# Substitutions in a minibinder against a DUF2203 domain-containing protein

The target was a DUF2203 domain-containing protein from Actinomycetes.

Target sequence: MGLFTLPEARHELDRLRPVLAEIVALRADAAELSAALATGESTGLGGLPEFKAAQARLDDLMSTVQATGAELKGFAPLLVDFPSELDGVPVLLCWLEGDTGLDWYHRADLGFAGRRRLP

Starting binder sequence: SARRALIDELVELTGEVDAIWAEIGYTYKPFGSGEDSQAKVRALKRRMRRLKRRIDELFDLLA

Predicted structure:
Amino acid sequence: MGLFTLPEARHELDRLRPVLAEIVALRADAAELSAALATGESTGLGGLPEFKAAQARLDDLMSTVQATGAELKGFAPLLVDFPSELDGVPVLLCWLEGDTGLDWYHRADLGFAGRRRLP
Amino acid sequence: SARRALIDELVELTGEVDAIWAEIGYTYKPFGSGEDSQAKVRALKRRMRRLKRRIDELFDLLA
């Protein structure tokens, strides 16, 4: 419910890395399964039971991310914001899919367009 | 067929959930002048909850 300090957000991101990696992999699986269901064609990933399982697992993993107090702002690409404050200014510490660490922020009132590297 | 129609709806609704996520990412401004944006995000999240309830129902019907 509170704000993250930068060290707290970095520790939380590190704990979440396997969760985030599984979301990305399942997102790809779900997209392939959905396309196959739409056309009636088969895929090596399976059919409706596998699609249901992928959707259920994605929901669980996304809930795990949100339970930390982090905010999911995007799913493809995956965008995770940690509410924080720098020198009294409300900011979001942001991780974009592919970032190696939590090295970016933006002012809460500017959105992603105001993204800049942490000092 | 009835089963096919349910599968088509399932694909459509899961796609709508994905689109709502994209719209939330575009819309979300948690501070500043963003009160209308926060209301819009709340409305999008309510719609997503309704879609997910129907998606769960569809999975049950197709089980």
């Amino acid at each position: 419910m509170g704000l993250f300090t930068l060290p707290e957000a970095r520790h939380e991101l590190d704990r979440l890395r396997p969760v985030l990696a599984e979301i990305v992999a399942l997102r790809a699986d779900a997209a392939e399964l959905s396309a196959a269901l739409a056309t009636g064609e088969s895929t090596g990933l399976g059919g409706l039971p596998e699609f249901k399982a992928a959707q259920a697992r994605l929901d669980d993993l996304m809930s795990t991310v949100q339970a930390t107090g982090a905010e999911l702002k995007g799913f493809a690409p995956l965008l995770v914001d940690f509410p924080s404050e720098l020198d009294g200014v409300p900011v979001l510490l942001c991780w974009l899919e592919g970032d190696t660490g939590l090295d970016w922020y933006h002012r809460a009132d500017l959105g992603f367009a105001g993204r800049r590297r942490l000092p | 067929s009835a089963r096919r129609a349910l599968i088509d709806e399932l694909v459509e609704l899961t796609g709508e959930v994905d689109a709502i996520w994209a719209e939330i990412g575009y819309t979300y401004k948690p501070f500043g002048s963003g009160e209308d944006s926060q209301a819009k995000v709340r409305a999008l999240k309510r719609r997503m909850r309704r879609l997910k309830r129907r998606i769960d129902e569809l999975f049950d019907l197709l089980a």

Every structure and every effect on binding described here came from a computer prediction, and none was measured.

1. We began with V11N/F31L/L62V in the binder, and the modelled interface deteriorated sharply. In the starting design, V11 had rested against target A38, F31 against target P90 and A108, and L62 against target L48. The variant could not be placed reliably on the target. It had made one nonpolar contact residue polar and two others smaller, and any of these changes could have mattered.

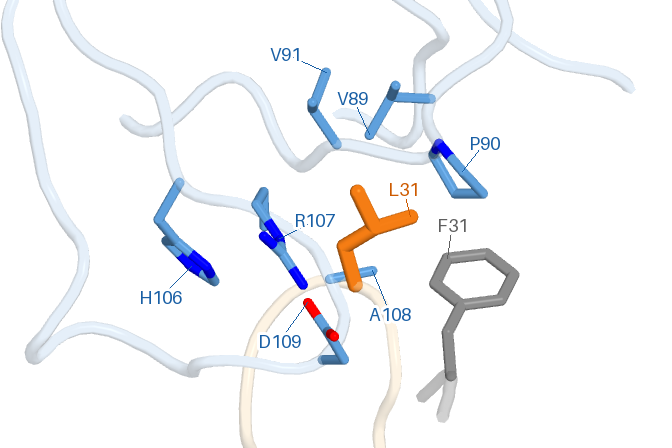
F31L near target P90 and A108, with the variant laid onto the earlier pose, the old side chain in gray, the new one in orange and target residues in blue. The close-ups each come from a single predicted structure, whose polar contacts are dashed; some don't hold up in repeat predictions, and the text doesn't count them.

2. L62Q, made alone in the starting design, was predicted to bind far more weakly. Again no dependable pose emerged. Leucine at this position, near the end of the binder's second helix, had lain against target L48, so the likely explanation was that a polar amide could not stand in for that hydrophobic contact.

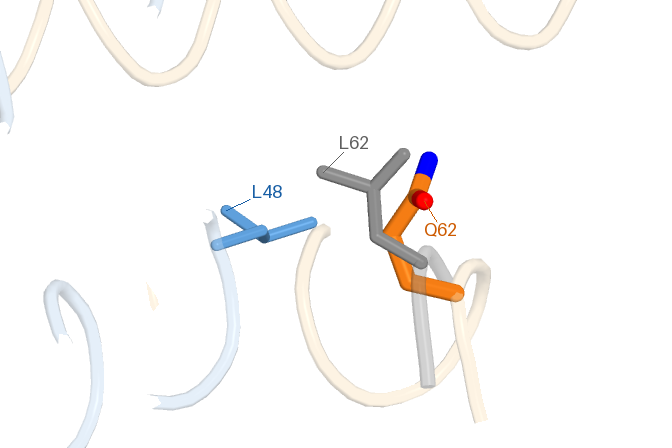
The binder's L62Q substitution beside target L48.

3. I7M/L10Y/F59W came out far behind in the prediction. On the binder's first helix, I7 had met target L37 and L10 had met target F51, while F59 on the second helix had touched target L48, F51 and K52. Longer or bulkier side chains may have crowded this patch, but there was no trustworthy pose in which to check.

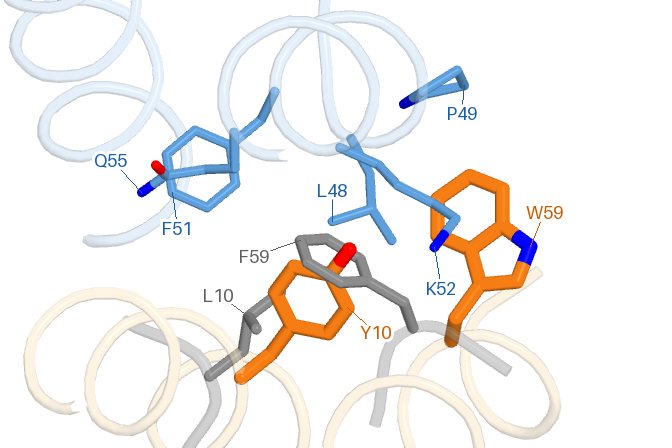
F59W and L10Y with target L48, P49, F51, K52 and Q55.

4. Y28T left predicted binding essentially unchanged. The tyrosine had lain against target E71 and K73 and made a hydrogen bond to E71, whereas threonine only grazed K73. Those contacts apparently added little in this pose, and the starting design remained the running best.

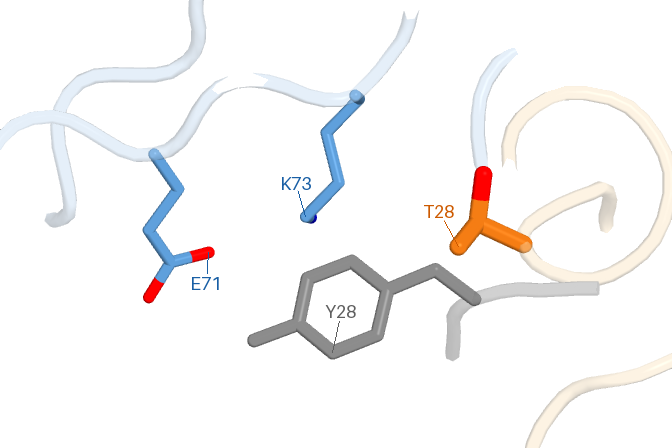
Y28T next to target E71 and K73.

5. W21Q/Y28R/P30I was expected to reduce affinity greatly. Binder Q21 still reached target M62, but R28 only brushed target E71, and I30 lost the proline's faint contact with target L92. Binder F31 also came away from target P90 and A108. Removing the broad tryptophan ring was a plausible cost, though this step did not isolate it.

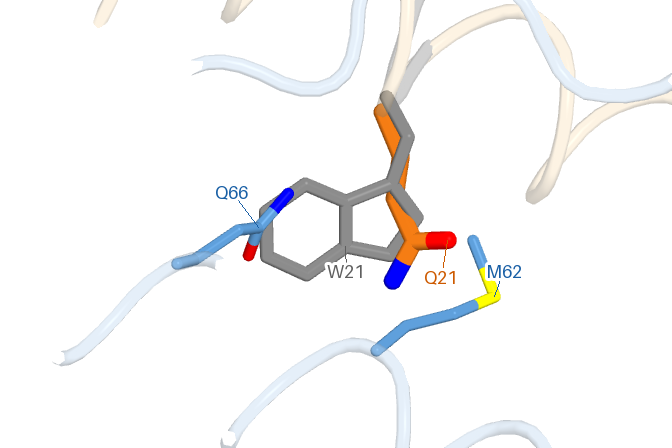
W21Q near target M62 and Q66, with the old binder laid onto the new pose.

6. With K29R/A39R, the modelled interface improved. Binder R29 lightly touched the target loop at L110 and G111, where lysine had made no lasting contact, and position 39 stayed out of contact. The pose also shifted: binder Y28 no longer lay against target E71, and F31 left target P90 and A108. The contacts did not readily explain the gain. Both substitutions entered the running best.

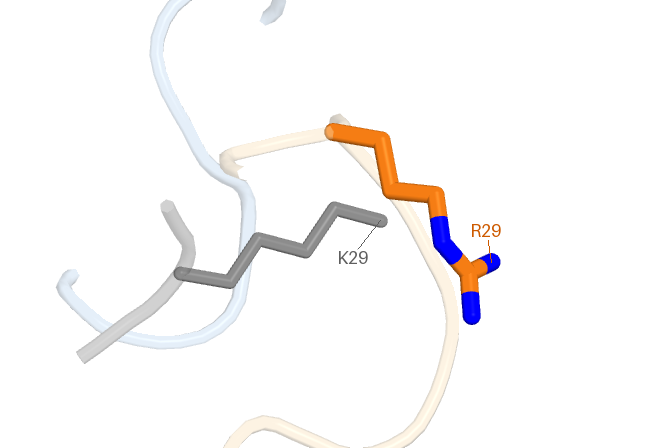
K29R with the old binder laid onto the new pose and no target residue close enough to draw.

7. E12R/S33V/Q38E was predicted to bind more tightly, and all three substitutions were carried forward. In the binder's loop, V33 made a backbone-to-backbone hydrogen bond with target D109, where serine had no steady partner. Positions 12 and 38 had no stable contact before or after. Elsewhere, binder W21 reached target G74, and the backbones of binder Y28 and R29 bonded to those of target F112 and A113, respectively. Main-chain pairing along this target loop probably helped, but no single substitution could take the credit.

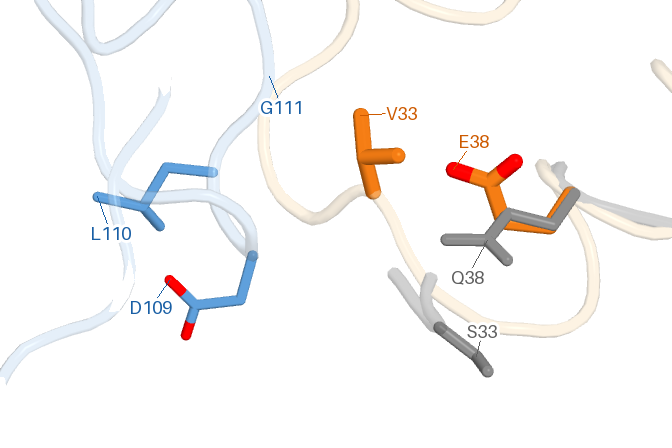
S33V and Q38E with target D109, L110 and G111, the old binder laid onto the new pose.

8. I20A came out about level with the running best and was not kept. Neither isoleucine nor alanine had a persistent contact with the target, which fitted the neutral result. Binder F31 lost its contact with target L110 at no evident cost.

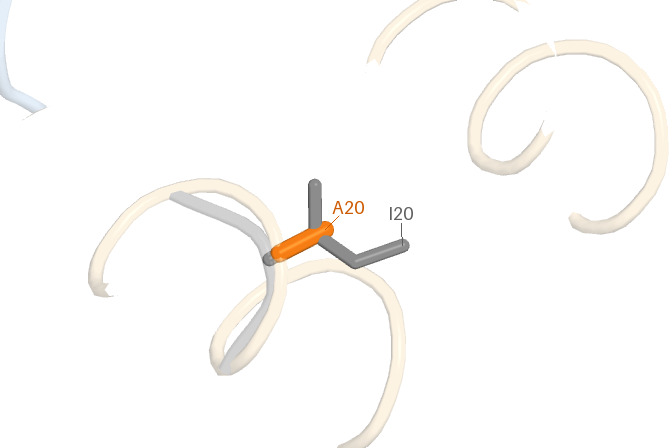
I20A, with no target residue near enough to be shown.

9. P30E came out ahead in the prediction and became the running best. Proline had skimmed target L110, G111 and A113, while glutamate only brushed G111. Around it, the backbone hydrogen bonds rearranged. Binder R29 left target A113, replaced Y28 as the partner of target F112, and also packed against that residue. Binder V33 now paired with target A108, and F31 left target L110. Since the glutamate made no salt bridge to the target, the benefit may have come from releasing proline's constraint on the backbone.

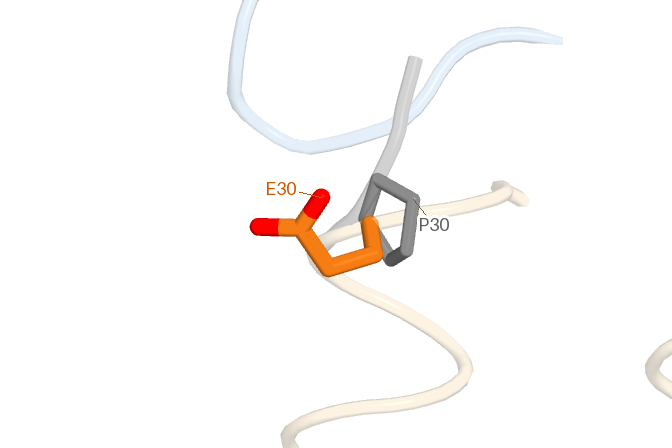
P30E in the binder, with no target residue within drawing distance.

10. R4K/V33L was predicted to bind more weakly. Binder R4 had hydrogen-bonded to the backbone of target L37 and A38, and lysine kept no steady contact there. Binder L33 leaned on target L92 and A108 but lacked valine's backbone bond to A108. Arginine's forked tip can serve neighboring carbonyls more readily than lysine's amine, although lost hydrogen bonding at either position could have explained the result.

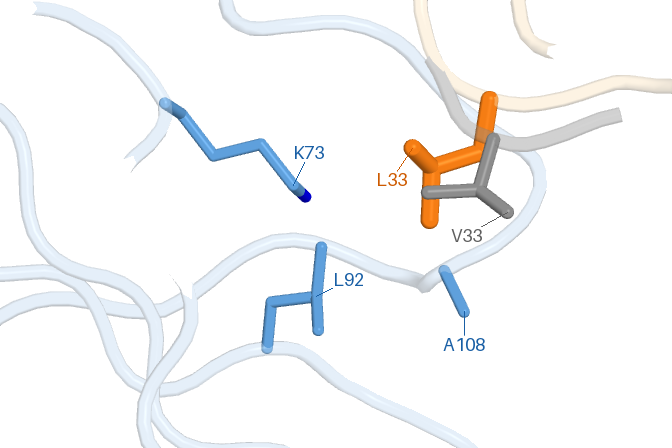
V33L among target K73, L92 and A108.

11. After V11M/E30L/L62F, the modelled interface deteriorated badly. Binder V11 had fitted against target L37 and A38, and methionine extended to S34 and F51 as well. Binder L30 grazed target G111 as glutamate had, and F62 still met target L48. Touching more of the target was evidently not enough, perhaps because the larger side chains fitted less well.

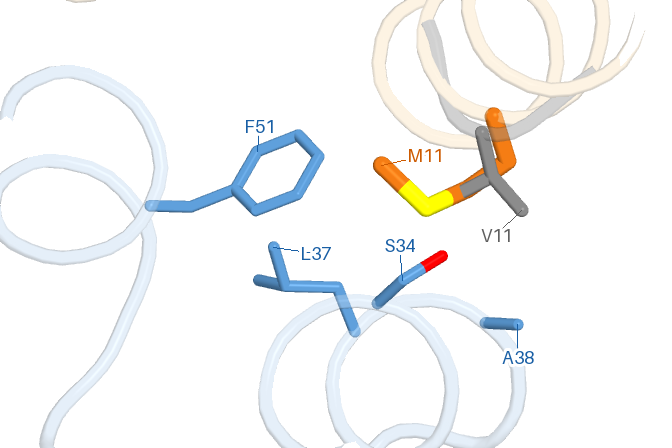
V11M with target S34, L37, A38 and F51.

12. V11M/Y28Q fell far behind the running best in the prediction. Methionine again spread across target S34, L37, A38 and F51, and this time binder I7 lost its contact with target L37. Binder Q28 stayed against target K73, as tyrosine had. Its presence in both this step and the previous one cast suspicion on methionine as too long for the site, though it was never tried alone.

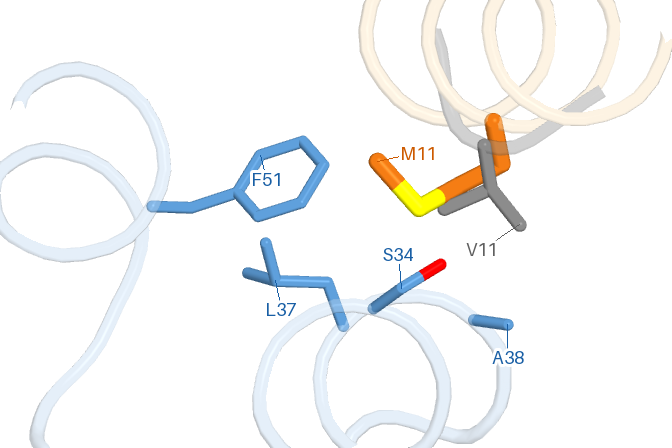
V11M in this variant, surrounded by target S34, L37, A38 and F51.

13. V11S/V33K was expected to reduce affinity substantially. Serine only skimmed target S34 and A38, giving up valine's hydrophobic packing. Binder K33 exchanged the backbone bond to target A108 for a salt bridge with target E71, but also sat near the positive charge of target K73. Hydrogen bonds from binder R4 to target L37 and from binder R29 to target F112 disappeared too. The salt bridge apparently could not offset all of this.

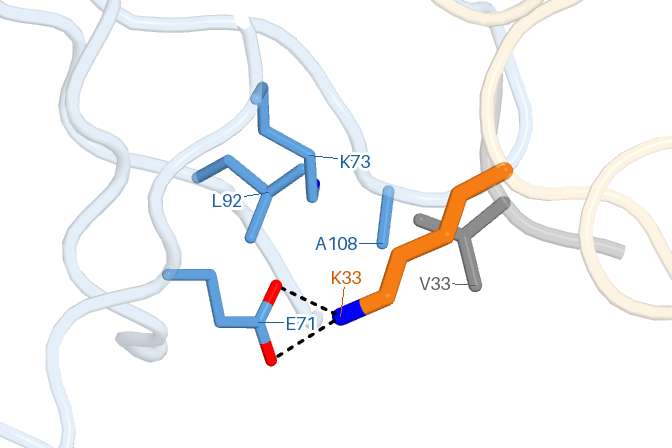
V33K with target E71, K73, L92 and A108.

14. For T14V/F59L, the prediction was much weaker binding. Valine, close to threonine in shape, preserved the contact with target F51. Binder L59 kept target F51 and K52 but no longer reached L48, and binder D60 gained a salt bridge with target K52. Losing the reach of the phenyl ring seemed the likelier cause, although removal of the threonine hydroxyl could not be ruled out.

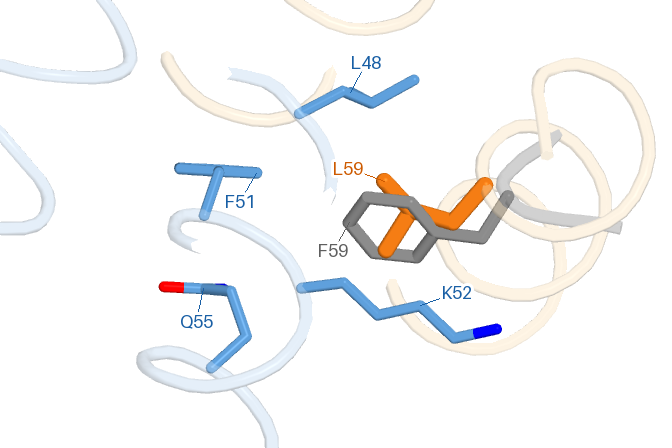
F59L facing target L48, F51, K52 and Q55.

15. R29K/E30Q came out behind in the prediction. Binder K29 retained both the backbone bond and the packing with target F112, while Q30 lost only a glancing contact with target G111. Such small differences did not explain the outcome well.

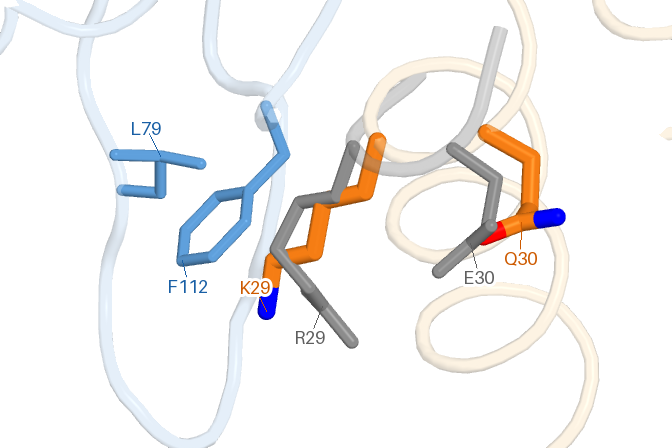
R29K and E30Q with target L79 and F112.

16. L10M/F59Q made the modelled interface deteriorate markedly. Binder M10 kept target F51 and added L48, but Q59 held only target K52, having lost L48 and F51. As in step 14, the result suggested that this hydrophobic patch was better served by phenylalanine, though again a second substitution accompanied the change.

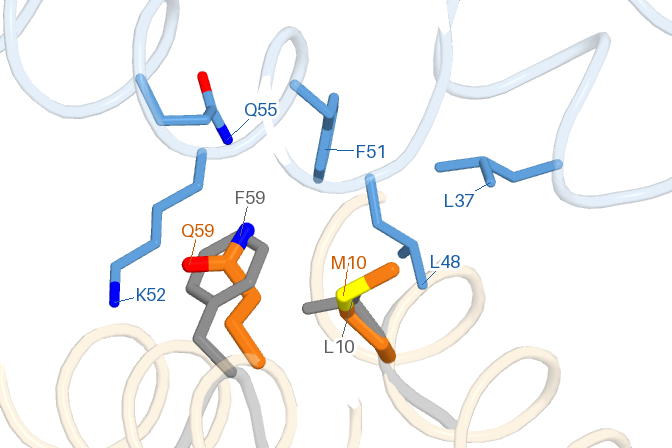
F59Q and L10M with target L37, L48, F51, K52 and Q55.

The best design overall was the one from step 9. It carried E12R/K29R/P30E/S33V/Q38E/A39R and was predicted to bind far more tightly than the starting design, through a confidently modelled interface.

Final binder sequence: SARRALIDELVRLTGEVDAIWAEIGYTYREFGVGEDSERKVRALKRRMRRLKRRIDELFDLLA

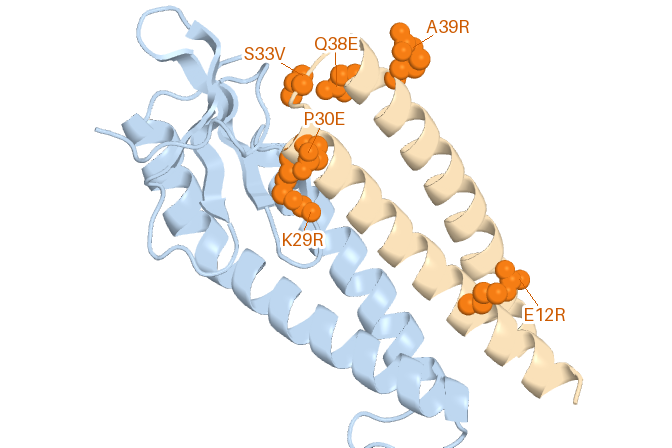
The whole final complex, with the target in pale blue, the binder in pale orange and the side chains that differ from the start as orange spheres.

So what did this target want from a binder? The predictions favored, first, closely fitted and mostly nonpolar side chains against its helices. Binder I7 and V11 covered the patch at target L37 and A38, binder L10 and T14 met target F51, binder F59 spanned target L48, F51 and K52, and binder L62 added to the cover on L48. The best design also kept the large ring of W21 against target M62, L72, G74 and F75, and Y28 against target K73. Polar support came from binder R4, bonded to the backbone of target L37 and A38, and from a salt bridge between binder K52 and target D59.

Second, the predictions favored backbone pairing with the target loop, joining binder R29 to target F112 and binder V33 to target A108, with glutamate preferred to proline at binder position 30. Every improving step included a substitution in this stretch, at a position that had made little or no contact before.

They disfavored polar glutamine at binder position 62. With less certainty, since the substitutions came in groups, they also argued against longer or polar side chains at binder position 11, against replacing the binder's F59 or W21, and against trading the hydrogen bonds at its positions 4 and 33 for extra side-chain contacts.